# Reading a minibinder interface, mutation by mutation

A tryptophan, flanked by small and nonpolar side chains, marks a mostly helical patch on 2-oxo-4-hydroxy-4-carboxy-5-ureidoimidazoline decarboxylase. This enzyme is the target for a ranked series of variants of an 84-residue minibinder. Every structure and effect on binding here is a computed estimate, presumably reasonable but never measured.

Target sequence: MTLDEFNLAPPETAAAMLLACAAIPEWSWDIIAARPFASADSLIEYAGALALRWRAKQVSNALARHPRIGERPVGHGADAGHSRREQSAVDPADARLAADLLEGNRRYEQRFGQVFLIHAAGRGGHDILARLRQRLEHSPEQEQRETALQLRKIALSRLQQELAPC

Starting binder: SSPTPEEDVIMDKLLALAIGLGKEILELARSPEGKARARELMQEFFEAFNADGGDIEGQKEVVEELKELKKKADAEYAASKAAQ

Folding the sequences together gives this model.
């Protein structure tokens, strides 16, 4: 979708695209209310500024709609297109890495009550595992802030992909 | 309790519809009361959407209230034009 198409899209069409970036309906509403945007950069900047204000409840609700790590490619999202691109760094033939990620995810969910979320762009599977293990040592408060940061990164990366020419 | 994949599809459609109605009402309404009511209904929708398990019936109820408010906004706009 081009910027011009986004600016002119019916609100329901724009909302569906933004919901696929992050399942935070208030964020979709606020971005659509600010149309038209002069550039893709201004849209992404505005969306990012809003995302810095996401409350913990909004983030946890968004995560509750994501599949568990190890049951699907590492990362987030129910949208197969976004999820497949975001998981491409993990070699599915590496059975030990897959097992370690599955076990790490189980420990993470047991400790924090949510799925493990990480913006995986440019990260290898072993780096993702190392970060999962580091984040297991966070306090709940530290991990809430980290999760919100990761969701913001994922949402803006998806938005940039939706607005970029193929 | 998280919504099922099927419930997520329903909730996504209800959200898109609610946002569409809410934006149309805000564009059409000429009174602060009409605009304030639309914003209040959108907040009620977000609360239903964010409820544990997703309160689909609450979302549907708010969508029906948004449809009724849109009918009132349309009628007020038409009456405003006729009075000129």
């Amino acid at each position: 979708m081009t910027l011009d198409e986004f600016n002119l899209a019916p609100p329901e069409t724009a909302a569906a695209m933004l919901l696929a970036c992050a399942a935070i309906p208030e964020w979709s509403w606020d971005i659509i209310a600010a149309r038209p945007f002069a550039s893709a950069d201004s849209l992404i900047e505005y969306a990012g500024a809003l995302a810095l204000r996401w409350r913990a409840k909004q983030v946890s609700n968004a995560l509750a709609r994501h599949p568990r790590i190890g049951e699907r490619p590492v990362g987030h999202g129910a949208d197969a297109g976004h999820s497949r691109r975001e998981q491409s760094a993990v070699d599915p033939a590496d059975a030990r890495l897959a097992a370690d990620l599955l076990e790490g995810n189980r420990r993470y969910e047991q400790r924090f009550g949510q799925v493990f979320l990480i913006h995986a762009a440019g990260r290898g599977g072993h780096d993702i595992l190392a970060r999962l293990r580091q984040r297991l040592e966070h306090s709940p408060e530290q991990e809430q802030r980290e999760t919100a940061l990761q969701l913001r990164k994922i949402a803006l990366s998806r938005l940039q992909q939706e607005l970029a020419p193929c | 309790s998280s919504p099922t994949p099927e419930e997520d599809v329903i909730m996504d459609k209800l959200l898109a519809l609610a946002i569409g109605l809410g934006k149309e009402i805000l564009e059409l309404a000429r009174s602060p009361e009409g605009k304030a009511r639309a914003r209040e209904l959108m907040q009620e929708f977000f609360e239903a959407f964010n409820a544990d398990g997703g309160d689909i019936e609450g979302q549907k109820e708010v969508v029906e209230e948004l449809k009724e408010l849109k009918k009132k906004a349309d009628a007020e706009y038409a009456a405003s034009k006729a009075a000129q």

Each round mutates the binder and compares the result with the running best, which at first is the starting design.

## Round 1: I19L

Is I19L likely to make the binder stickier toward the target? No, likely less sticky. Ile19, on the binder's first helix, rests against target Ala15 and Trp29, while leucine keeps only Trp29. Nearby contacts with target Glu12 and Ile32 also disappear. The two side chains are the same size, so shape probably explains the loss, and Ile19 stays.

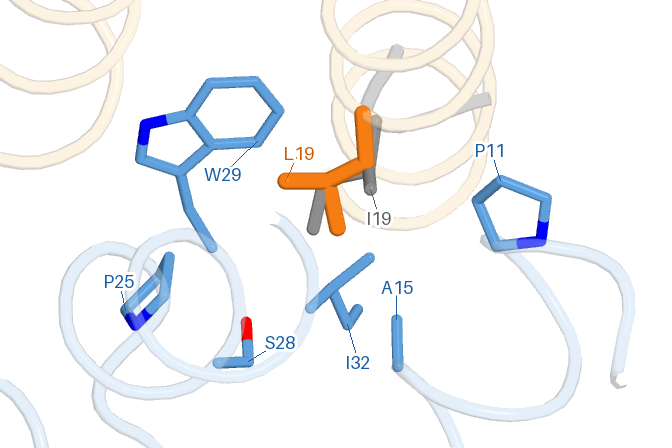
I19L near target Ala15 and Trp29, with the old side chain gray, the new one orange and target residues blue. Only one of the repeated predictions is pictured each time, with dashes for its possible hydrogen bonds; a bond that most other predictions lack is treated as absent in the text.

## Round 2: I19V

How would I19V change the binder's engagement with the target? It weakens predicted engagement. Valine touches target Trp29 and Ile32 but, like leucine, misses Ala15. Isoleucine is retained, and its combination of length and early branching may be what lets it span Ala15 and Trp29.

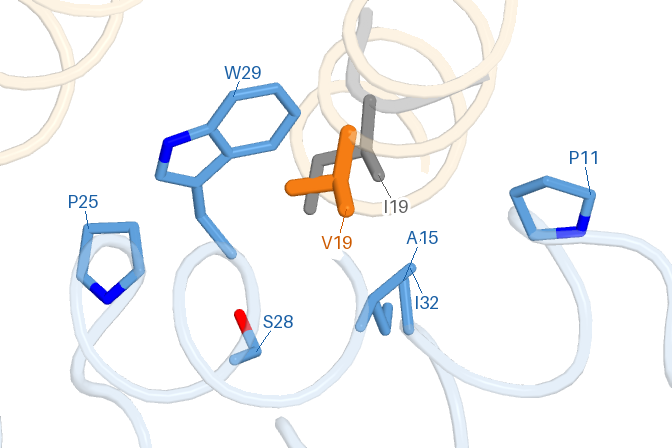
I19V beside target Ala15, Trp29 and Ile32.

## Round 3: D8I

Does D8I weaken or strengthen the binder's grip? It greatly strengthens the modelled grip and enters the running best. On the first helix, Asp8 forms a salt bridge with target Arg65, whereas isoleucine simply lies against that residue. Binder Lys23 also gains a hydrogen bond to the backbone of target Trp29. The salt bridge may not repay the cost of stripping water from aspartate.

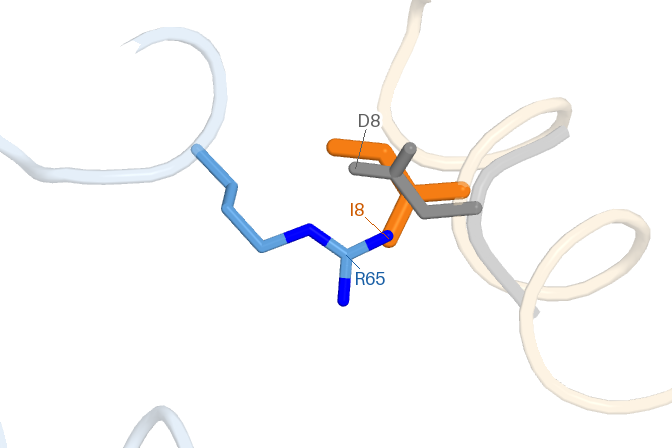
D8I beside target Arg65.

## Round 4: D12M and F49W

Do D12M and F49W improve binding? Yes, in the prediction, and both carry forward. On the first helix, Met12 gives up aspartate's salt bridge to target Arg65, keeps contact with target Leu19 and adds Ala23 and His66. On the second, Trp49 keeps phenylalanine's contact with target Pro25 and extends to Arg65.

Binder Met11 and Glu24 also pick up target Arg65 and Pro11, respectively. Broader nonpolar packing plausibly helps, though neither mutation can take the credit alone.

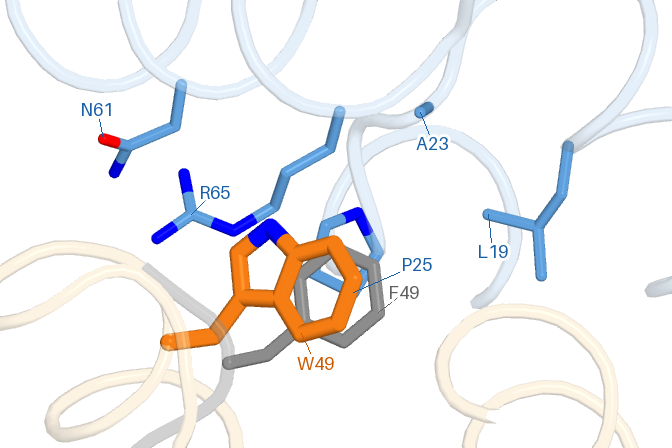
F49W near target Ala23, Pro25 and Arg65.

## Round 5: N50Y and G53Q

What effect do N50Y and G53Q have on binding? A very unfavourable one: predicted binding suffers badly, and neither is kept. At the end of the second helix, Tyr50 preserves asparagine's hydrogen bond to target Glu26 and presses against Lys57, Gln58 and Asn61. Gln53, in the binder's loop, finds no lasting partner.

The binder shifts, and its Ile8, Met12 and Leu15 lose target Arg65, Ala23 and Pro25, respectively, although Ile19 gains neighbours. The added bulk may push it into a poorer fit.

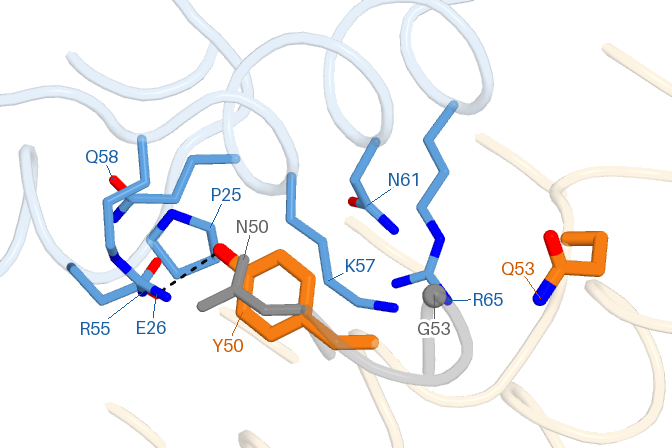
N50Y and G53Q with target Glu26, Lys57, Gln58, Asn61 and Arg65.

## Round 6: I8T

Is I8T likely to make the binder stickier? No, likely unchanged, so Ile8 remains. Threonine still meets target Arg65 and also touches Pro67. This position apparently does not need a fully nonpolar side chain.

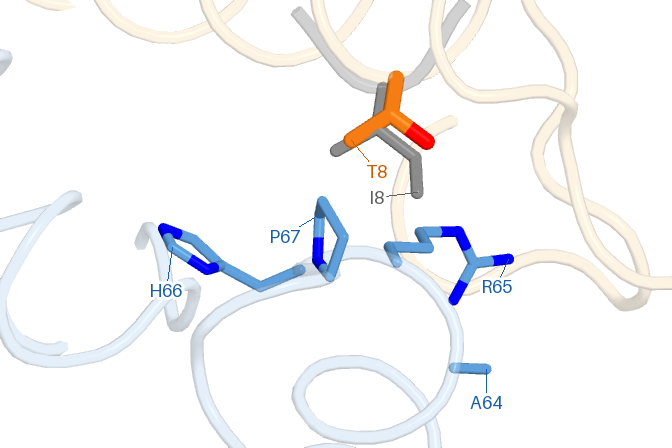
I8T beside target Arg65 and Pro67.

## Round 7: K23I

How would K23I change engagement with the target? It leaves computed engagement about the same, and Lys23 stays. From the first helix, both side chains reach target Pro11, Trp29, Ile32 and Ala33. This suggests that lysine contributes here mainly through its hydrocarbon stem.

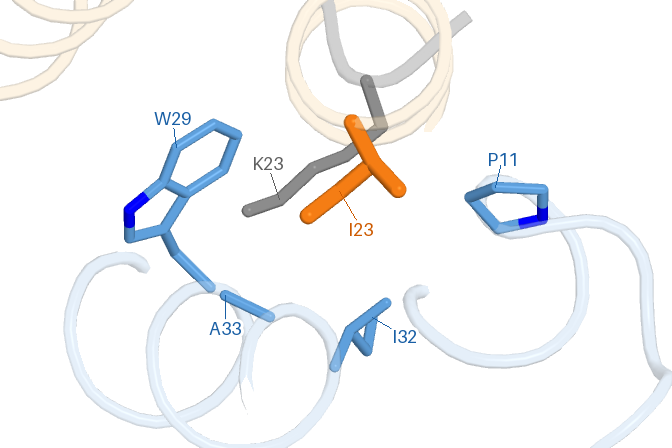
K23I among target Pro11, Trp29, Ile32 and Ala33.

## Round 8: K23A and W49F

Do K23A and W49F weaken or strengthen the grip? They are predicted to weaken it and are set aside. Alanine at binder position 23 keeps target Pro11 but loses Trp29, Ile32 and Ala33. Phe49 keeps target Pro25 but loses Arg65. Reduced packing is a likely cause, with each mutation's share unresolved.

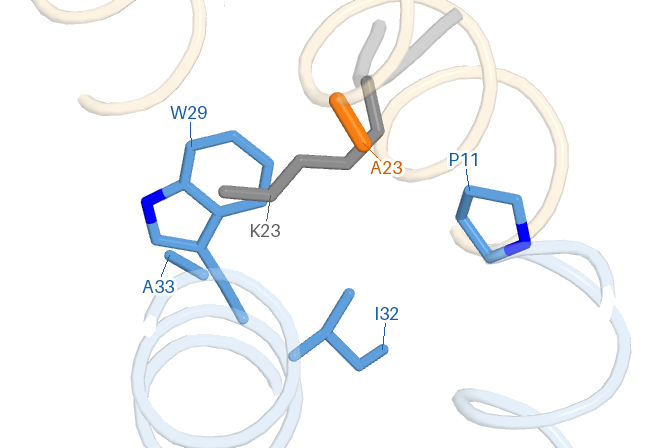
K23A with target Pro11, Trp29, Ile32 and Ala33.

## Round 9: I8N

Does I8N improve binding? No, it is roughly neutral in the model, and Ile8 is kept. Asparagine stays against target Arg65 and adds a hydrogen bond to it. Since isoleucine, threonine and asparagine fare alike, the gain from D8I probably owes more to removing aspartate's charge than to adding hydrophobic surface.

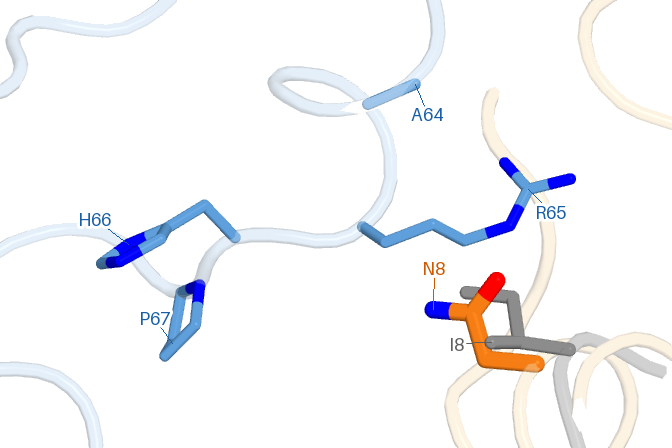
I8N beside target Arg65.

## Round 10: L26R and D52Y

What is the effect of L26R and D52Y on binding? Strongly unfavourable, by prediction, so both are dropped. In the running best, Leu26 on the first helix leans on target Trp29, while Asp52 in the loop has no stable partner in this comparison. The variant cannot be placed reliably, leaving its contacts unknown. Putting a charge into the packing around Trp29 could be responsible, but so could the loop mutation.

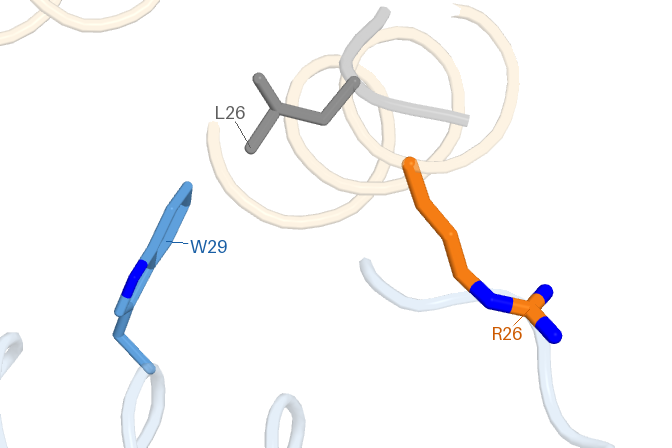
L26R near target Trp29, with the variant laid onto the earlier design's pose.

## Round 11: K23F

Is K23F likely to make the binder stickier? Yes, likely stickier, and Phe23 joins the running best. It meets the same target residues as lysine, Pro11, Trp29, Ile32 and Ala33, while binder Glu24 loses Pro11. Isoleucine brings no gain here, so the broad aromatic ring probably fills this nonpolar patch in a way that the aliphatic group does not.

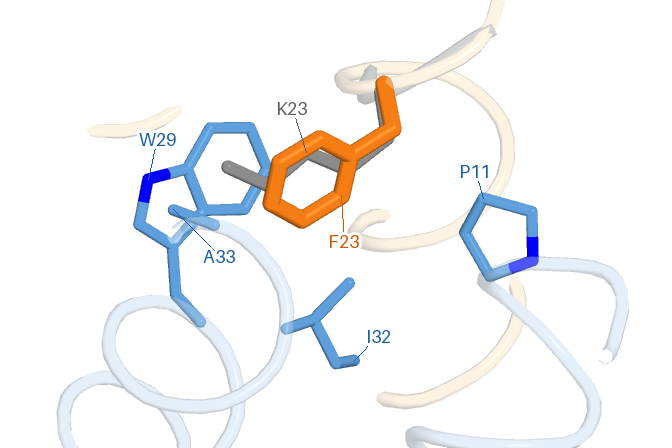
K23F among target Pro11, Trp29, Ile32 and Ala33.

## Round 12: F23P

How would F23P change engagement? It sharply weakens predicted engagement, and Phe23 stays. No dependable arrangement of the complex emerges. Proline removes the ring that covers the patch around target Trp29 and, lacking a backbone amide hydrogen, may also distort the binder's first helix.

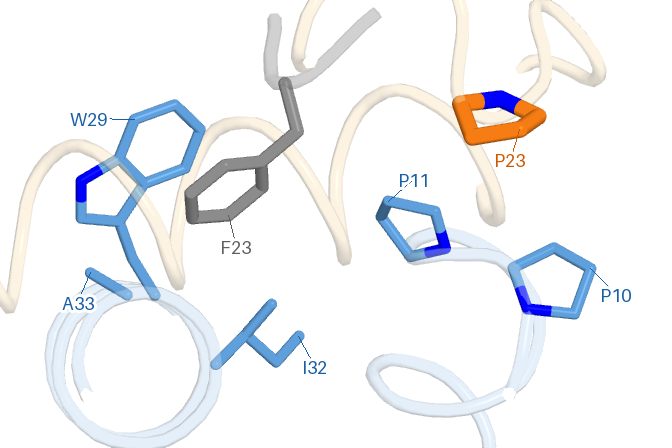
F23P overlaid on the earlier design's pose, near target Pro11, Trp29, Ile32 and Ala33.

## Round 13: L15A and F23M

Do L15A and F23M loosen or tighten the grip? They loosen the expected grip severely, and neither carries forward. In the running best, Leu15 on the first helix sits against target Leu19 and Pro25, and Phe23 covers the Trp29 patch. The variant's position is too uncertain to assign contacts. Trimming both side chains may remove too much packing, though either could dominate.

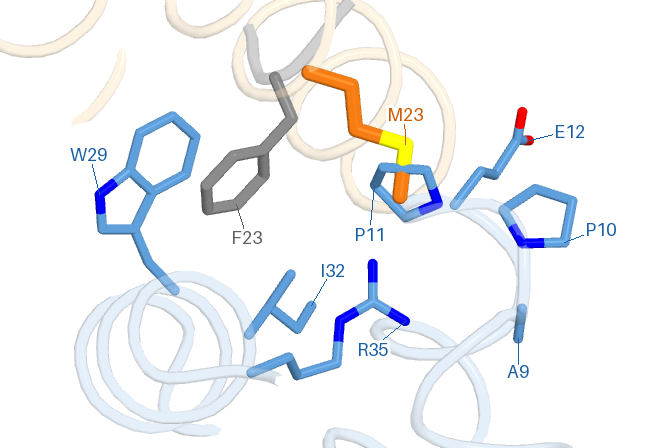
F23M superimposed on the earlier design's pose, near target Pro11, Trp29 and Ile32.

## Round 14: G20H

Does G20H improve binding? No, the prediction is roughly neutral, so Gly20 remains. This first-helix glycine only grazes target Pro11 and Glu12, whereas histidine lies against Glu12 and hydrogen-bonds to it. Elsewhere, contacts form with target Arg65 and Pro11 as others with target Ala16, Ala23 and Pro25 vanish, so gains and losses may cancel.

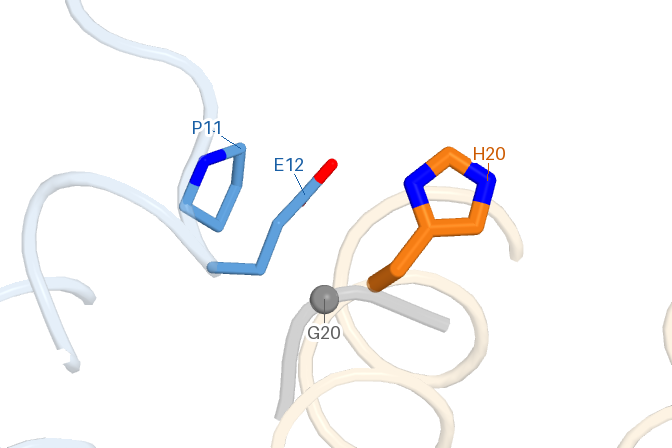
G20H beside target Pro11 and Glu12.

## Round 15: G53D

What effect does G53D have on binding? A neutral one: computed binding is essentially unaltered, and Gly53 stays. Either loop residue merely brushes target Arg65, and aspartate forms no salt bridge. Other contacts rearrange as they do with G20H. A nearby opposite charge does not seem to be enough.

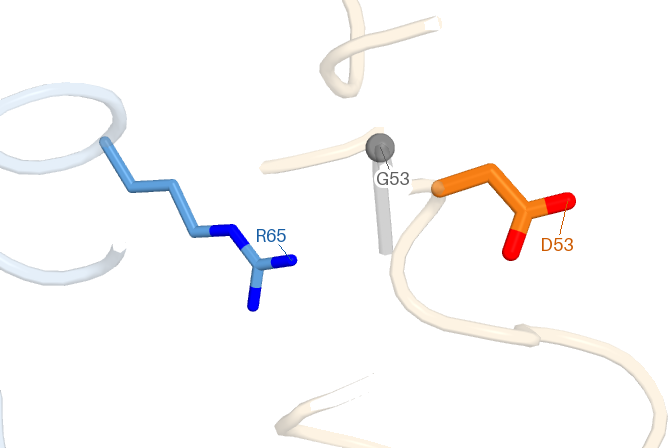
G53D near target Arg65.

## Round 16: M11Y

Is M11Y likely to make the binder stickier? No, likely unchanged, and Met11 is retained. On the first helix, methionine touches target Arg65, while tyrosine makes no consistent contact. Binder Trp49 also loses target Ala23. Both contacts appear dispensable.

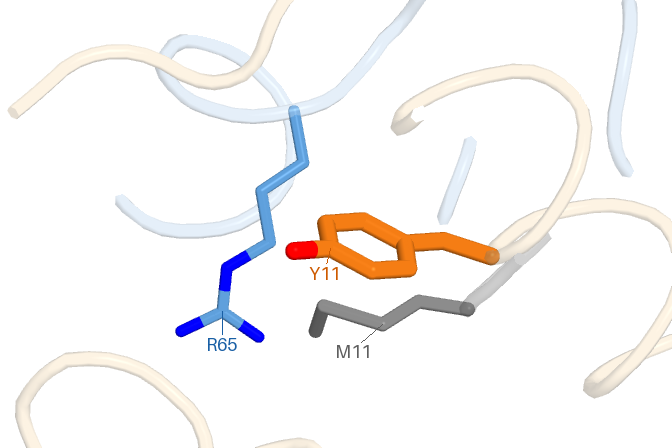
M11Y near target Arg65.

## Round 17: W49A

How would W49A change engagement? It leaves modelled engagement about the same, so Trp49 stays. Alanine gives up packing against target Ala23, Pro25 and Arg65 but keeps a backbone hydrogen bond to Arg65. Binder Asn50 also loses its hydrogen bond to target Asn61. The contacts do not explain why so much loss costs so little, but the large ring seems unnecessary in this design.

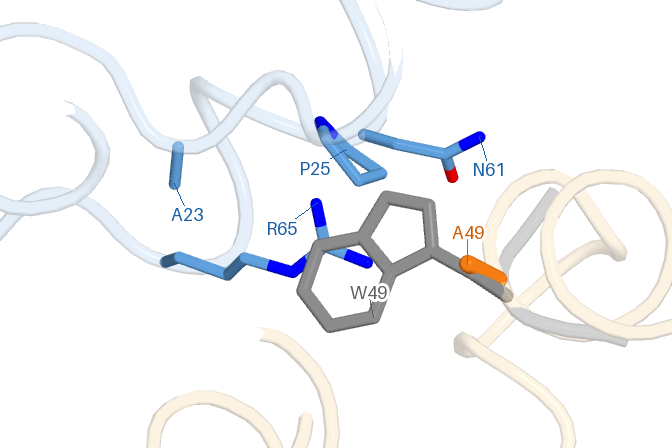
W49A with target Ala23, Pro25, Asn61 and Arg65.

## Round 18: F23N and G54D

Do F23N and G54D weaken or strengthen the grip? They weaken the predicted grip, and neither is kept. Asn23 retains target Pro11 and Trp29 but loses Ile32 and Ala33, and binder Trp49 loses target Ala23. Loop position 54 only skims target Arg65 before and after. A smaller, polar residue on the nonpolar patch is a plausible cause, although it is not tested alone.

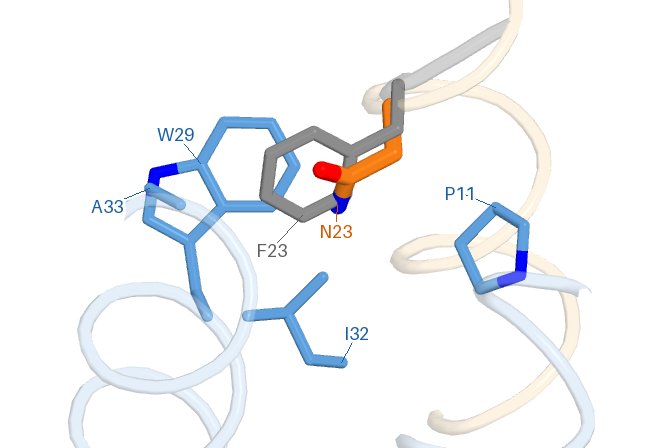
F23N with target Pro11, Trp29, Ile32 and Ala33.

## The overall best design

The best design carries D8I, D12M, K23F and F49W. It is predicted to bind far better than the start, with a confidently modelled interface.

Final binder: SSPTPEEIVIMMKLLALAIGLGFEILELARSPEGKARARELMQEFFEAWNADGGDIEGQKEVVEELKELKKKADAEYAASKAAQ

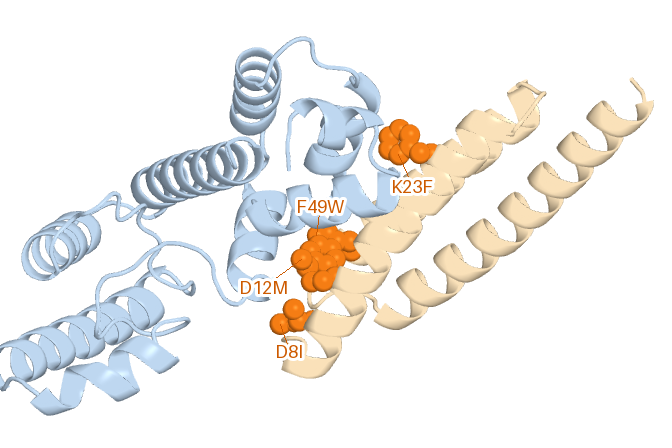
The whole final complex, with the target pale blue, the binder pale orange and the side chains that differ from the start as orange spheres.

## What this target wants from a binder

The predictions favour well-fitted nonpolar packing around target Trp29 and Pro25. At binder position 19 they prefer isoleucine to leucine or valine, and at position 23 phenylalanine to lysine or isoleucine. Binder Met12, Leu15, Leu26, Met42 and Phe46 complete this face, though none is tested alone. At its edge, Asn50 hydrogen-bonds to target Glu26 and Asn61, and Asp52 pairs with target Lys57 in the final model.

Near target Arg65, the predictions favour an uncharged residue at binder position 8 and tolerate tyrosine at 11 or alanine at 49. They argue against aspartate at 8 and proline at 23. With less certainty, because the mutations come in pairs, they also discourage shrinking 15 or 23, charging 26, and adding bulk at 50, 52 or 53.